# Designing a minibinder against a DUF1610 zinc-ribbon protein

The site on this target, a putative RNA-binding zinc-ribbon protein of the DUF1610 family from Thermomonosporaceae, posed a mixed chemical problem. Nonpolar side chains lay among arginines, an aspartate and polar loops, so a binder had to cover greasy surface without stranding groups that need water or a partner.

Target sequence: MQKQATTTRCASCGRPLRAASSVAAGRGPKCRAKVARQAREAARTRYAHKPQLVAKAEELLEAGGIVLVRGRVCRTVGSRGDQYLSHPDACNCRAGLRTRPYLCHHRIAADIYTAALGLAA

Starting binder, 85 residues: MLLKLLKSSDYSSPFKALVSAFYKAVKSKLKDESSFFKEIIALQKKAQKSGDPLATAFMEFLMEMYASSDDSSEEFFERIEKVLQ

The predicted pose of the binder on its target:
């Protein structure tokens, strides 16, 4: 936790935050964009063997089909409007519920989304 | 309480097995959200594979309860125990 007695400051650069949305987010818009970009670049590297899944995850993020539930668990929307619970390590979509589950774009989206929020360990 | 539930003739065998697995496996992971979430997904897989509608409905209820509150994993586990009483 950052110590801020009289002024809320950006968790990344330490500059004072004035806009209500920046104060609520704990970072200014430049630093939020930088963290988000770094999260996307890290995901492209981490999942380089599955570039089509990364692209689908980025489409889901752009469409706003993901919201934080708690921790790194998110609610995600499938192509037919079904909702799933997705964490970077597991998802209850069809791919995740197989006997031998495989990586789905919902897990990648949760990875990017929660990392962009500063929630990656 | 778990013994009463597991001995009841009112509940299907796949559902009883799922409740037993919840108490045994999920309880041991209450302090680690990633492990806890992965375990409840594993239980949902078992329920779906069983084809038992009660087991499937229970896991859907459990997942919605998990997603709709700010409970710690321990508080969540306790709420589910009360529902099963």
């Amino acid at each position: 936790m950052q110590k801020q007695a009289t002024t809320t400051r950006c968790a990344s650069c330490g500059r004072p935050l004035r806009a209500a949305s920046s104060v609520a987010a704990g970072r200014g818009p430049k630093c939020r964009a930088k963290v988000a970009r770094q999260a996307r670049e890290a995901a492209r590297t981490r999942y380089a063997h599955k570039p089509q899944l990364v692209a689908k995850a980025e489409e889901l993020l752009e469409a706003g089909g993901i919201v934080l539930v708690r921790g790194r668990v998110c609610r995600t929307v499938g192509s037919r409007g079904d909702q799933y619970l997705s964490h970077p390590d597991a998802c209850n979509c069809r791919a995740g519920l197989r006997t031998r589950p495989y990586l789905c774009h919902h897990r990648i989206a949760a990875d990017i989304y929660t990392a962009a929020l500063g929630l990656a360990a | 309480m778990l013994l009463k539930l597991l001995k009841s003739s009112d509940y299907s065998s796949p559902f009883k097995a799922l409740v037993s697995a919840f108490y045994k496996a999920v309880k041991s992971k209450l302090k680690d959200e990633s492990s806890f979430f992965k375990e409840i997904i594993a239980l949902q897989k078992k329920a779906q594979k069983s084809g038992d509608p009660l087991a499937t409905a229970f896991m859907e209820f459990l997942m919605e309860m998990y997603a709709s509150s700010d409970d710690s994993s321990e508080e969540f586990f306790e709420r589910i125990e009360k529902v099963l009483q």

All structures and outcomes here were computed from predictions of the interface, not measured.

Initially, the binder's third helix set Phe37 against the target's Val73, Leu85, His87 and Ala90, and ran on to target Leu97. Its fourth helix and the following loop met target Arg70, Arg75 and Leu85. Each candidate introduced substitutions into the running best binder, and these were carried forward only if it improved.

1. Our calculations indicated that Glu33 to Ser with Asp71 to Arg was neutral toward complex formation. In helix 3, serine lost glutamate's hydrogen bond to the target's Arg72 backbone. Loop residue 71 still bonded to target Arg70 through its own backbone, which may explain why charge reversal was tolerated.

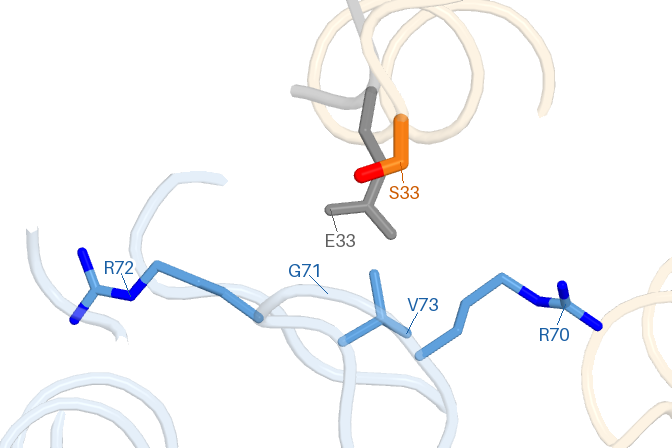
Glu33 to Ser near target Arg70, Gly71 and Arg72, with the old side chain gray, the new one orange and target residues blue. The close-ups each come from a single predicted structure, whose polar contacts are dashed; a bond that most other predictions lack is treated as absent in the text.

2. In silico, the affinity of the Glu33 to Gln, Ile41 to Thr variant declined sharply. No reliable binding arrangement emerged, so new contacts could not be read. Ile41 had rested against target Cys91 and Asn92, and a smaller, polar threonine may have suited that spot poorly, although neither substitution was isolated.

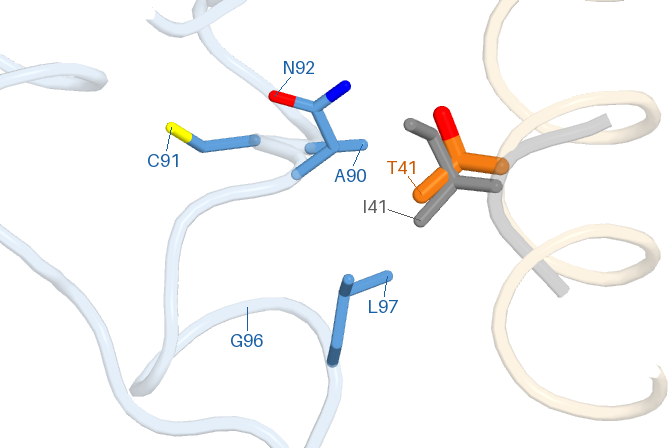
Ile41 to Thr near target Ala90, Cys91 and Asn92.

3. The bottom line on Glu33 to Asp, Lys45 to Arg and Tyr66 to Phe was improved predicted binding. Asp33 formed a salt bridge with target Arg70. Where Lys45 had simply leaned on target Leu97, arginine, with its broad hydrogen-donating head, also bonded to the Gly96 and Arg98 backbones and reached Thr99 and Pro101. Phe66, in helix 4, kept tyrosine's contacts. All three entered the running best, sharing the credit.

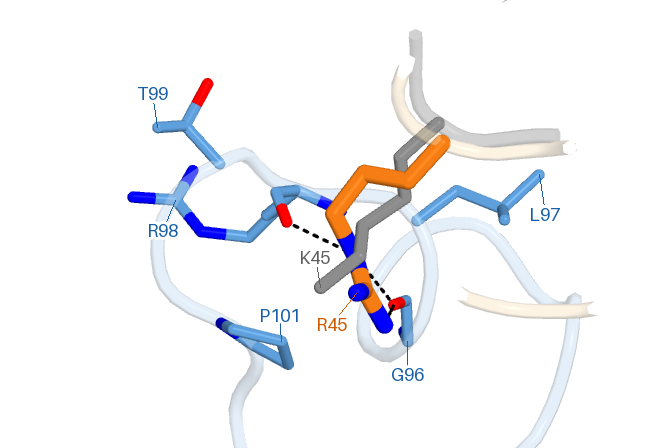
Lys45 to Arg beside target Gly96, Leu97, Arg98, Thr99 and Pro101.

4. Phe37 to Tyr, Glu64 to Arg and Phe66 to Tyr merited a look, because together they severely impaired modelled binding. Tyr37 kept its neighbours and added a hydrogen bond to the target's Leu85 backbone, though burying a hydroxyl can be costly. Arg64 gave up the salt bridge to target Arg75, and Tyr66 lost the backbone bond to target Arg70. Any of these might have contributed.

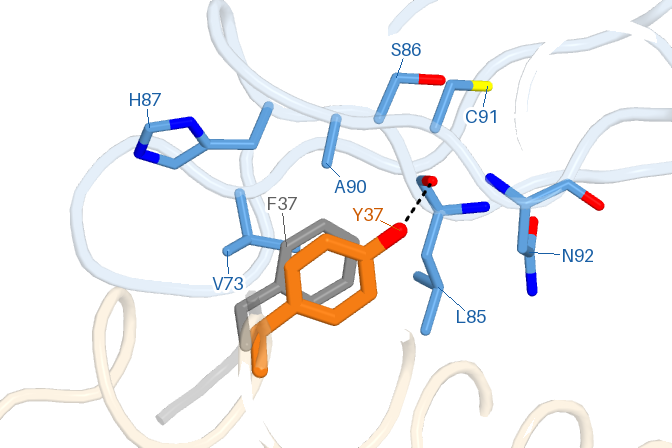
Phe37 to Tyr among target Val73, Leu85, His87 and Ala90.

5. Asp33 to Glu with Asp71 to Gly was predicted to be roughly on par with the running best. The longer acid still paired with target Arg70, and glycine preserved the backbone bond to it, again suggesting that side chain 71 mattered little at this stage.

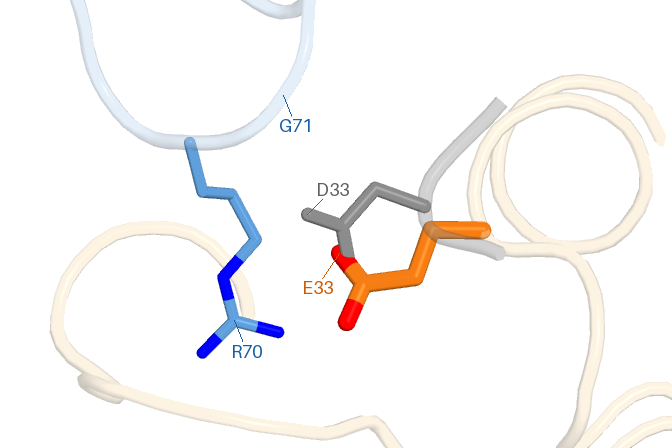
Asp33 to Glu beside target Arg70 and Gly71.

6. With Asp33 to Glu and Phe66 to Ile, the modelled binder held the target less firmly. Glu33 kept the salt bridge, whereas Ile66 traded packing against target Arg70 and Val73 for Leu85. Since Glu33 had just been tolerated, losing the flat aromatic ring was the likelier cause.

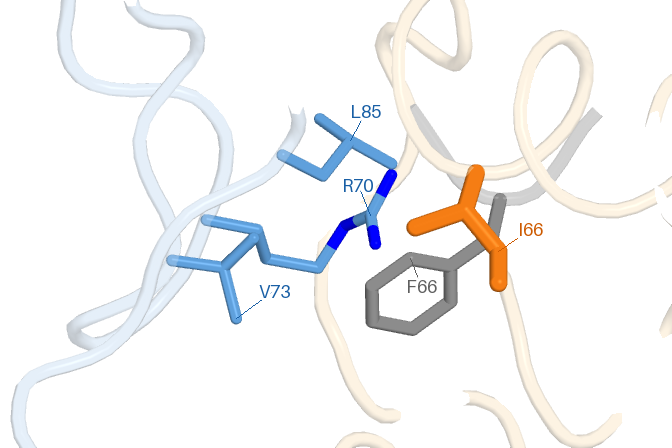
Phe66 to Ile near target Arg70, Val73 and Leu85.

7. Our calculations indicated that Lys38 to Gly, Arg45 to Glu and Phe66 to Leu strongly disfavored complex formation. The binder could not be placed with confidence. Plausibly, glycine weakened helix 3 while removing a salt bridge to target Asp89, glutamate could not donate arginine's hydrogen bonds, and leucine was a poor stand-in for the ring.

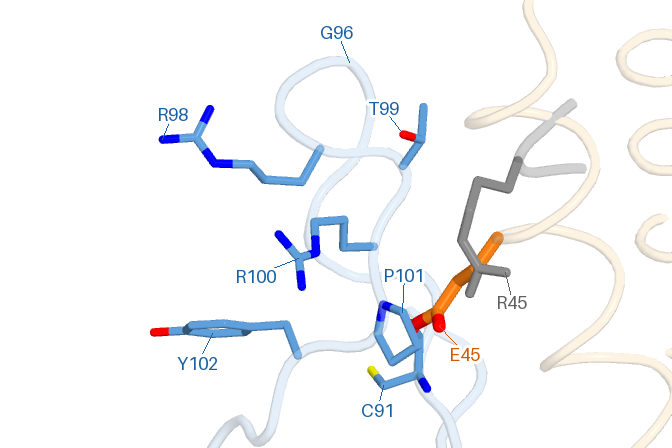
Arg45 to Glu near target Gly96, Arg98, Thr99 and Pro101.

8. In silico, the affinity of the Ser34 to Asp, Ser69 to Ala variant improved over the running best. In helix 3, Asp34 retained serine's hydrogen bond to target His87, added another to the Arg72 backbone, and settled against Gly71 and Arg72. A carboxylate probably suited this arginine-bearing loop. Ala69 lost serine's backbone bond to target Arg70, so the contacts pointed to Asp34 without isolating it. Both were carried forward.

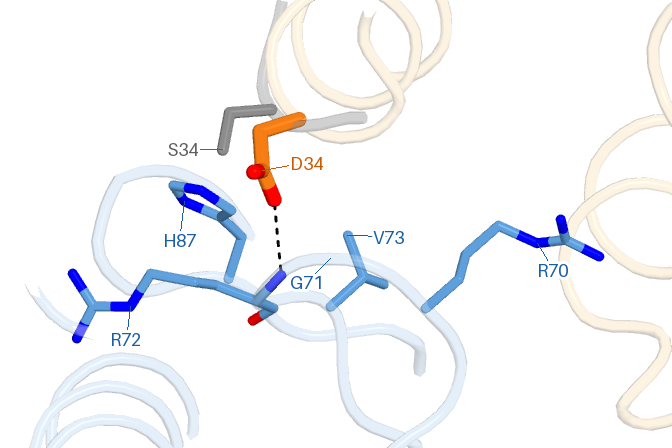
Ser34 to Asp beside target Gly71, Arg72 and His87.

9. For Lys38 to Leu, Gln48 to Ala and Lys49 to Glu, the bottom line was essentially unchanged predicted binding. Leu38 still lay against target His87 and Asp89, suggesting that the lost salt bridge was dispensable. Farther along helix 3, Ala48 only grazed target Leu97, and residue 49 remained at the fringe of target Thr99.

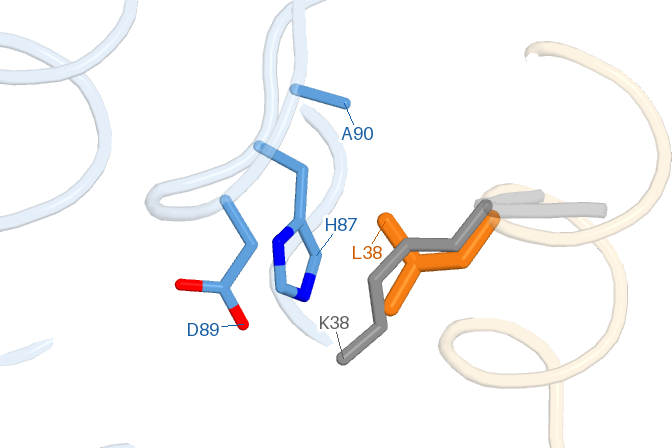
Lys38 to Leu near target His87, Asp89 and Ala90.

10. Asp34 to Ser with Met63 to Arg deserved a look, because it impaired computed binding. Serine surrendered the contacts with target Gly71 and Arg72, and the binder's Gln44 lost its hydrogen bond to target Asn92. Arg63, in helix 4, still touched target Leu85 but brought a charge to a nonpolar contact. Either substitution could have hurt.

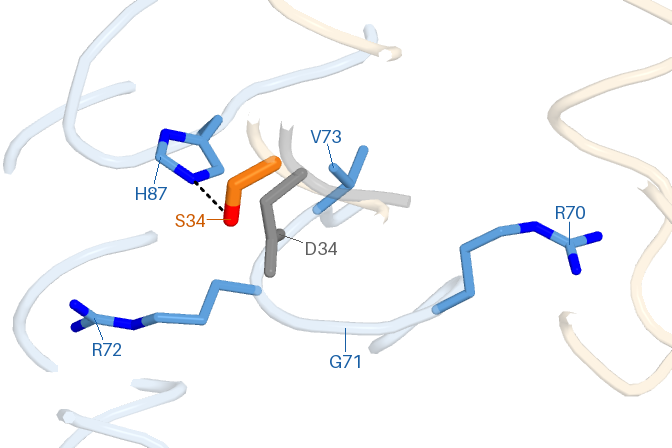
Asp34 to Ser beside target Gly71, Arg72 and His87.

11. With Gln44 to Ser and Ser72 to Tyr, the binder was predicted to hold the target about as firmly. The short Ser44 lost the hydrogen bond to target Asn92 and most contact with Leu97, which the binder's Ile41 now touched, perhaps compensating. Tyr72, in the binder's loop, found no lasting partner.

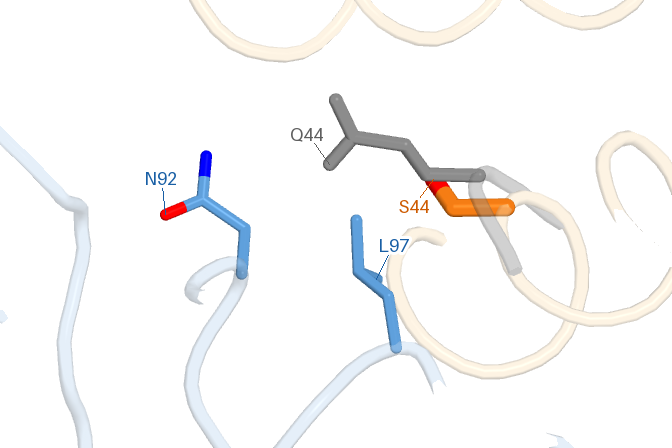
Gln44 to Ser near target Asn92 and Leu97.

12. Our calculations indicated that Asp33 to Ala, Ile41 to Val and Gln48 to Ala were jointly neutral. Ala33 still met target Arg70, while Ala48 let go of target Leu97. Val41 kept target Ala90 but lost Cys91 and Asn92. Valine resembles threonine in shape, so its tolerance hinted that polarity mattered more than size in candidate 2, though the accompanying substitutions differed.

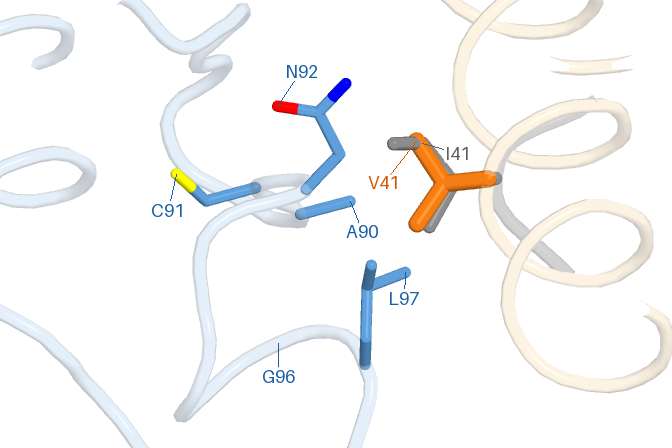
Ile41 to Val near target Ala90, Cys91 and Asn92.

13. In silico, Gln44 to Tyr, Lys49 to His and Met63 to Val lowered affinity relative to the running best. Tyr44 stayed on target Leu97 without bonding to Asn92, His49 only brushed target Thr99, and Val63 remained on target Leu85. Losing that bond had been tolerated with Ser44, so the contacts did not explain the decline. Tyrosine's bulk or valine's low helix propensity might have.

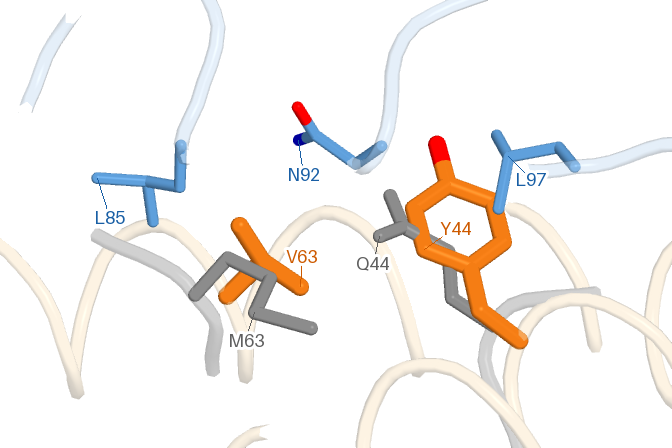
Gln44 to Tyr and Met63 to Val with target Leu85, Asn92 and Leu97.

14. The bottom line on Phe37 to Leu with Phe66 to Tyr was poorer predicted binding. Leucine no longer reached target Ser86 and Ala90, Tyr66 lacked the contact with target Val73, and the binder's Asp34 lost its bond to the target's Arg72 backbone. Leucine probably covered this patch less fully, although tyrosine may have shared the blame.

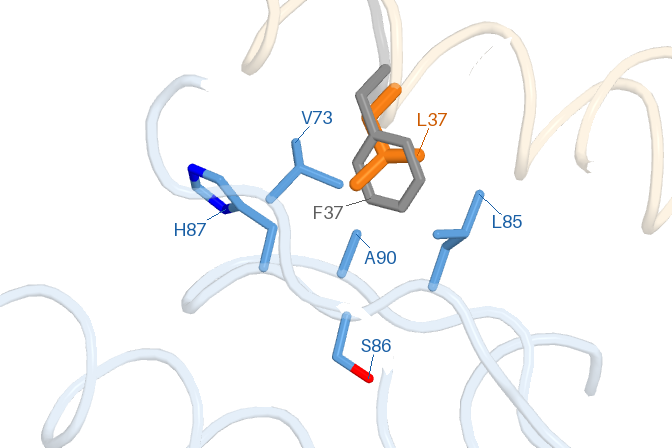
Phe37 to Leu among target Val73, Leu85, Ser86, His87 and Ala90.

15. Ser73 to Leu with Phe76 to Tyr was worth a look, because it improved predicted binding. Neither helix 5 position did more than graze the target, before or after. Nearby, however, the binder's Asp70 now lay against target Arg70 and its Asp71 formed a salt bridge there, although binder Arg79 also brought a like charge close. The benefit may have been indirect, through repositioning of the acidic loop. Both substitutions were kept.

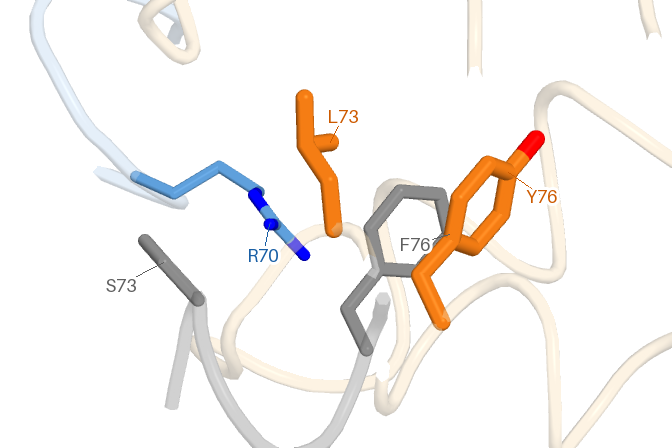
Ser73 to Leu and Phe76 to Tyr near target Arg70, with the old binder laid onto the new pose.

16. With Pro53 to Ser and Ser72 to Pro, the modelled binder held the target less firmly. Position 53, in helix 4, had no stable target contact either way, and residue 72 still only skimmed target Arg70. The binder's Asp70 lost its packing against that arginine, perhaps because proline constrained the loop.

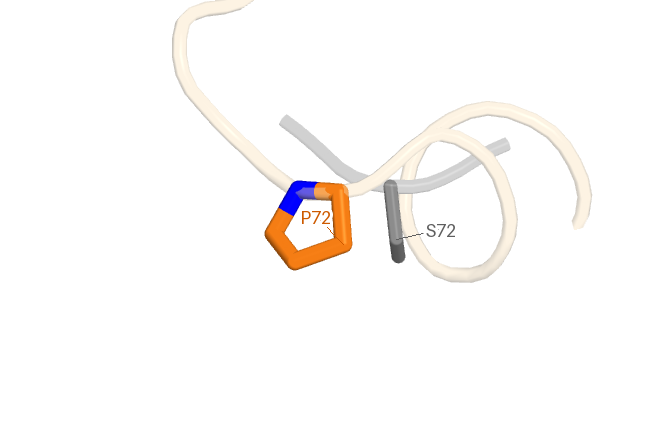
Ser72 to Pro, with no target residue close enough to be drawn.

Candidate 15 was the overall best, with predicted binding far better than the start. It carried Asp33, Asp34, Arg45, Phe66, Ala69, Leu73 and Tyr76.

Final sequence: MLLKLLKSSDYSSPFKALVSAFYKAVKSKLKDDDSFFKEIIALQRKAQKSGDPLATAFMEFLMEMFASADDSLEEYFERIEKVLQ

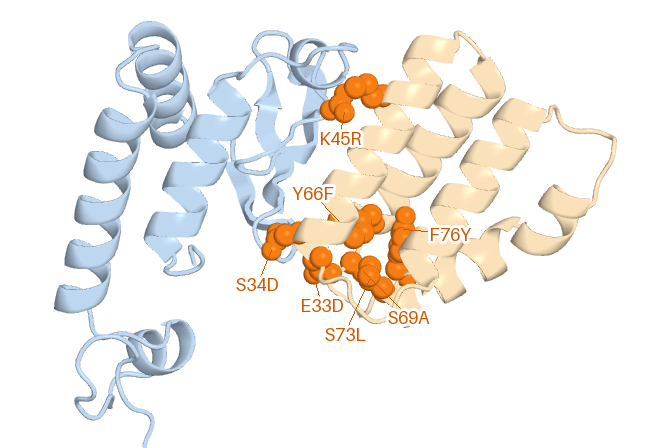
The final complex, with the target pale blue, the binder pale orange and side chains differing from the start as orange spheres.

Along binder helix 3, the predictions favored phenylalanine at 37 over the target's Val73 and Leu85 patch, a nonpolar residue at 41, aspartate at 34 facing target Arg72 and His87, and arginine at 45 to engage the target's backbone. In helix 4, they favored keeping Met63 on target Leu85, Glu64 opposite target Arg75 and Phe66 against target Arg70. That arginine also met the binder's acidic loop, best accompanied by Leu73 and Tyr76.

Binder positions 33, 48 and 49 tolerated several side chains. The predictions disfavored combinations that replaced Phe37, Met63 or Phe66, reversed the charge at 45 or 64, or introduced Gly38, Thr41, Tyr44 or Pro72. Because substitutions always came in groups, each single-position preference remained an inference.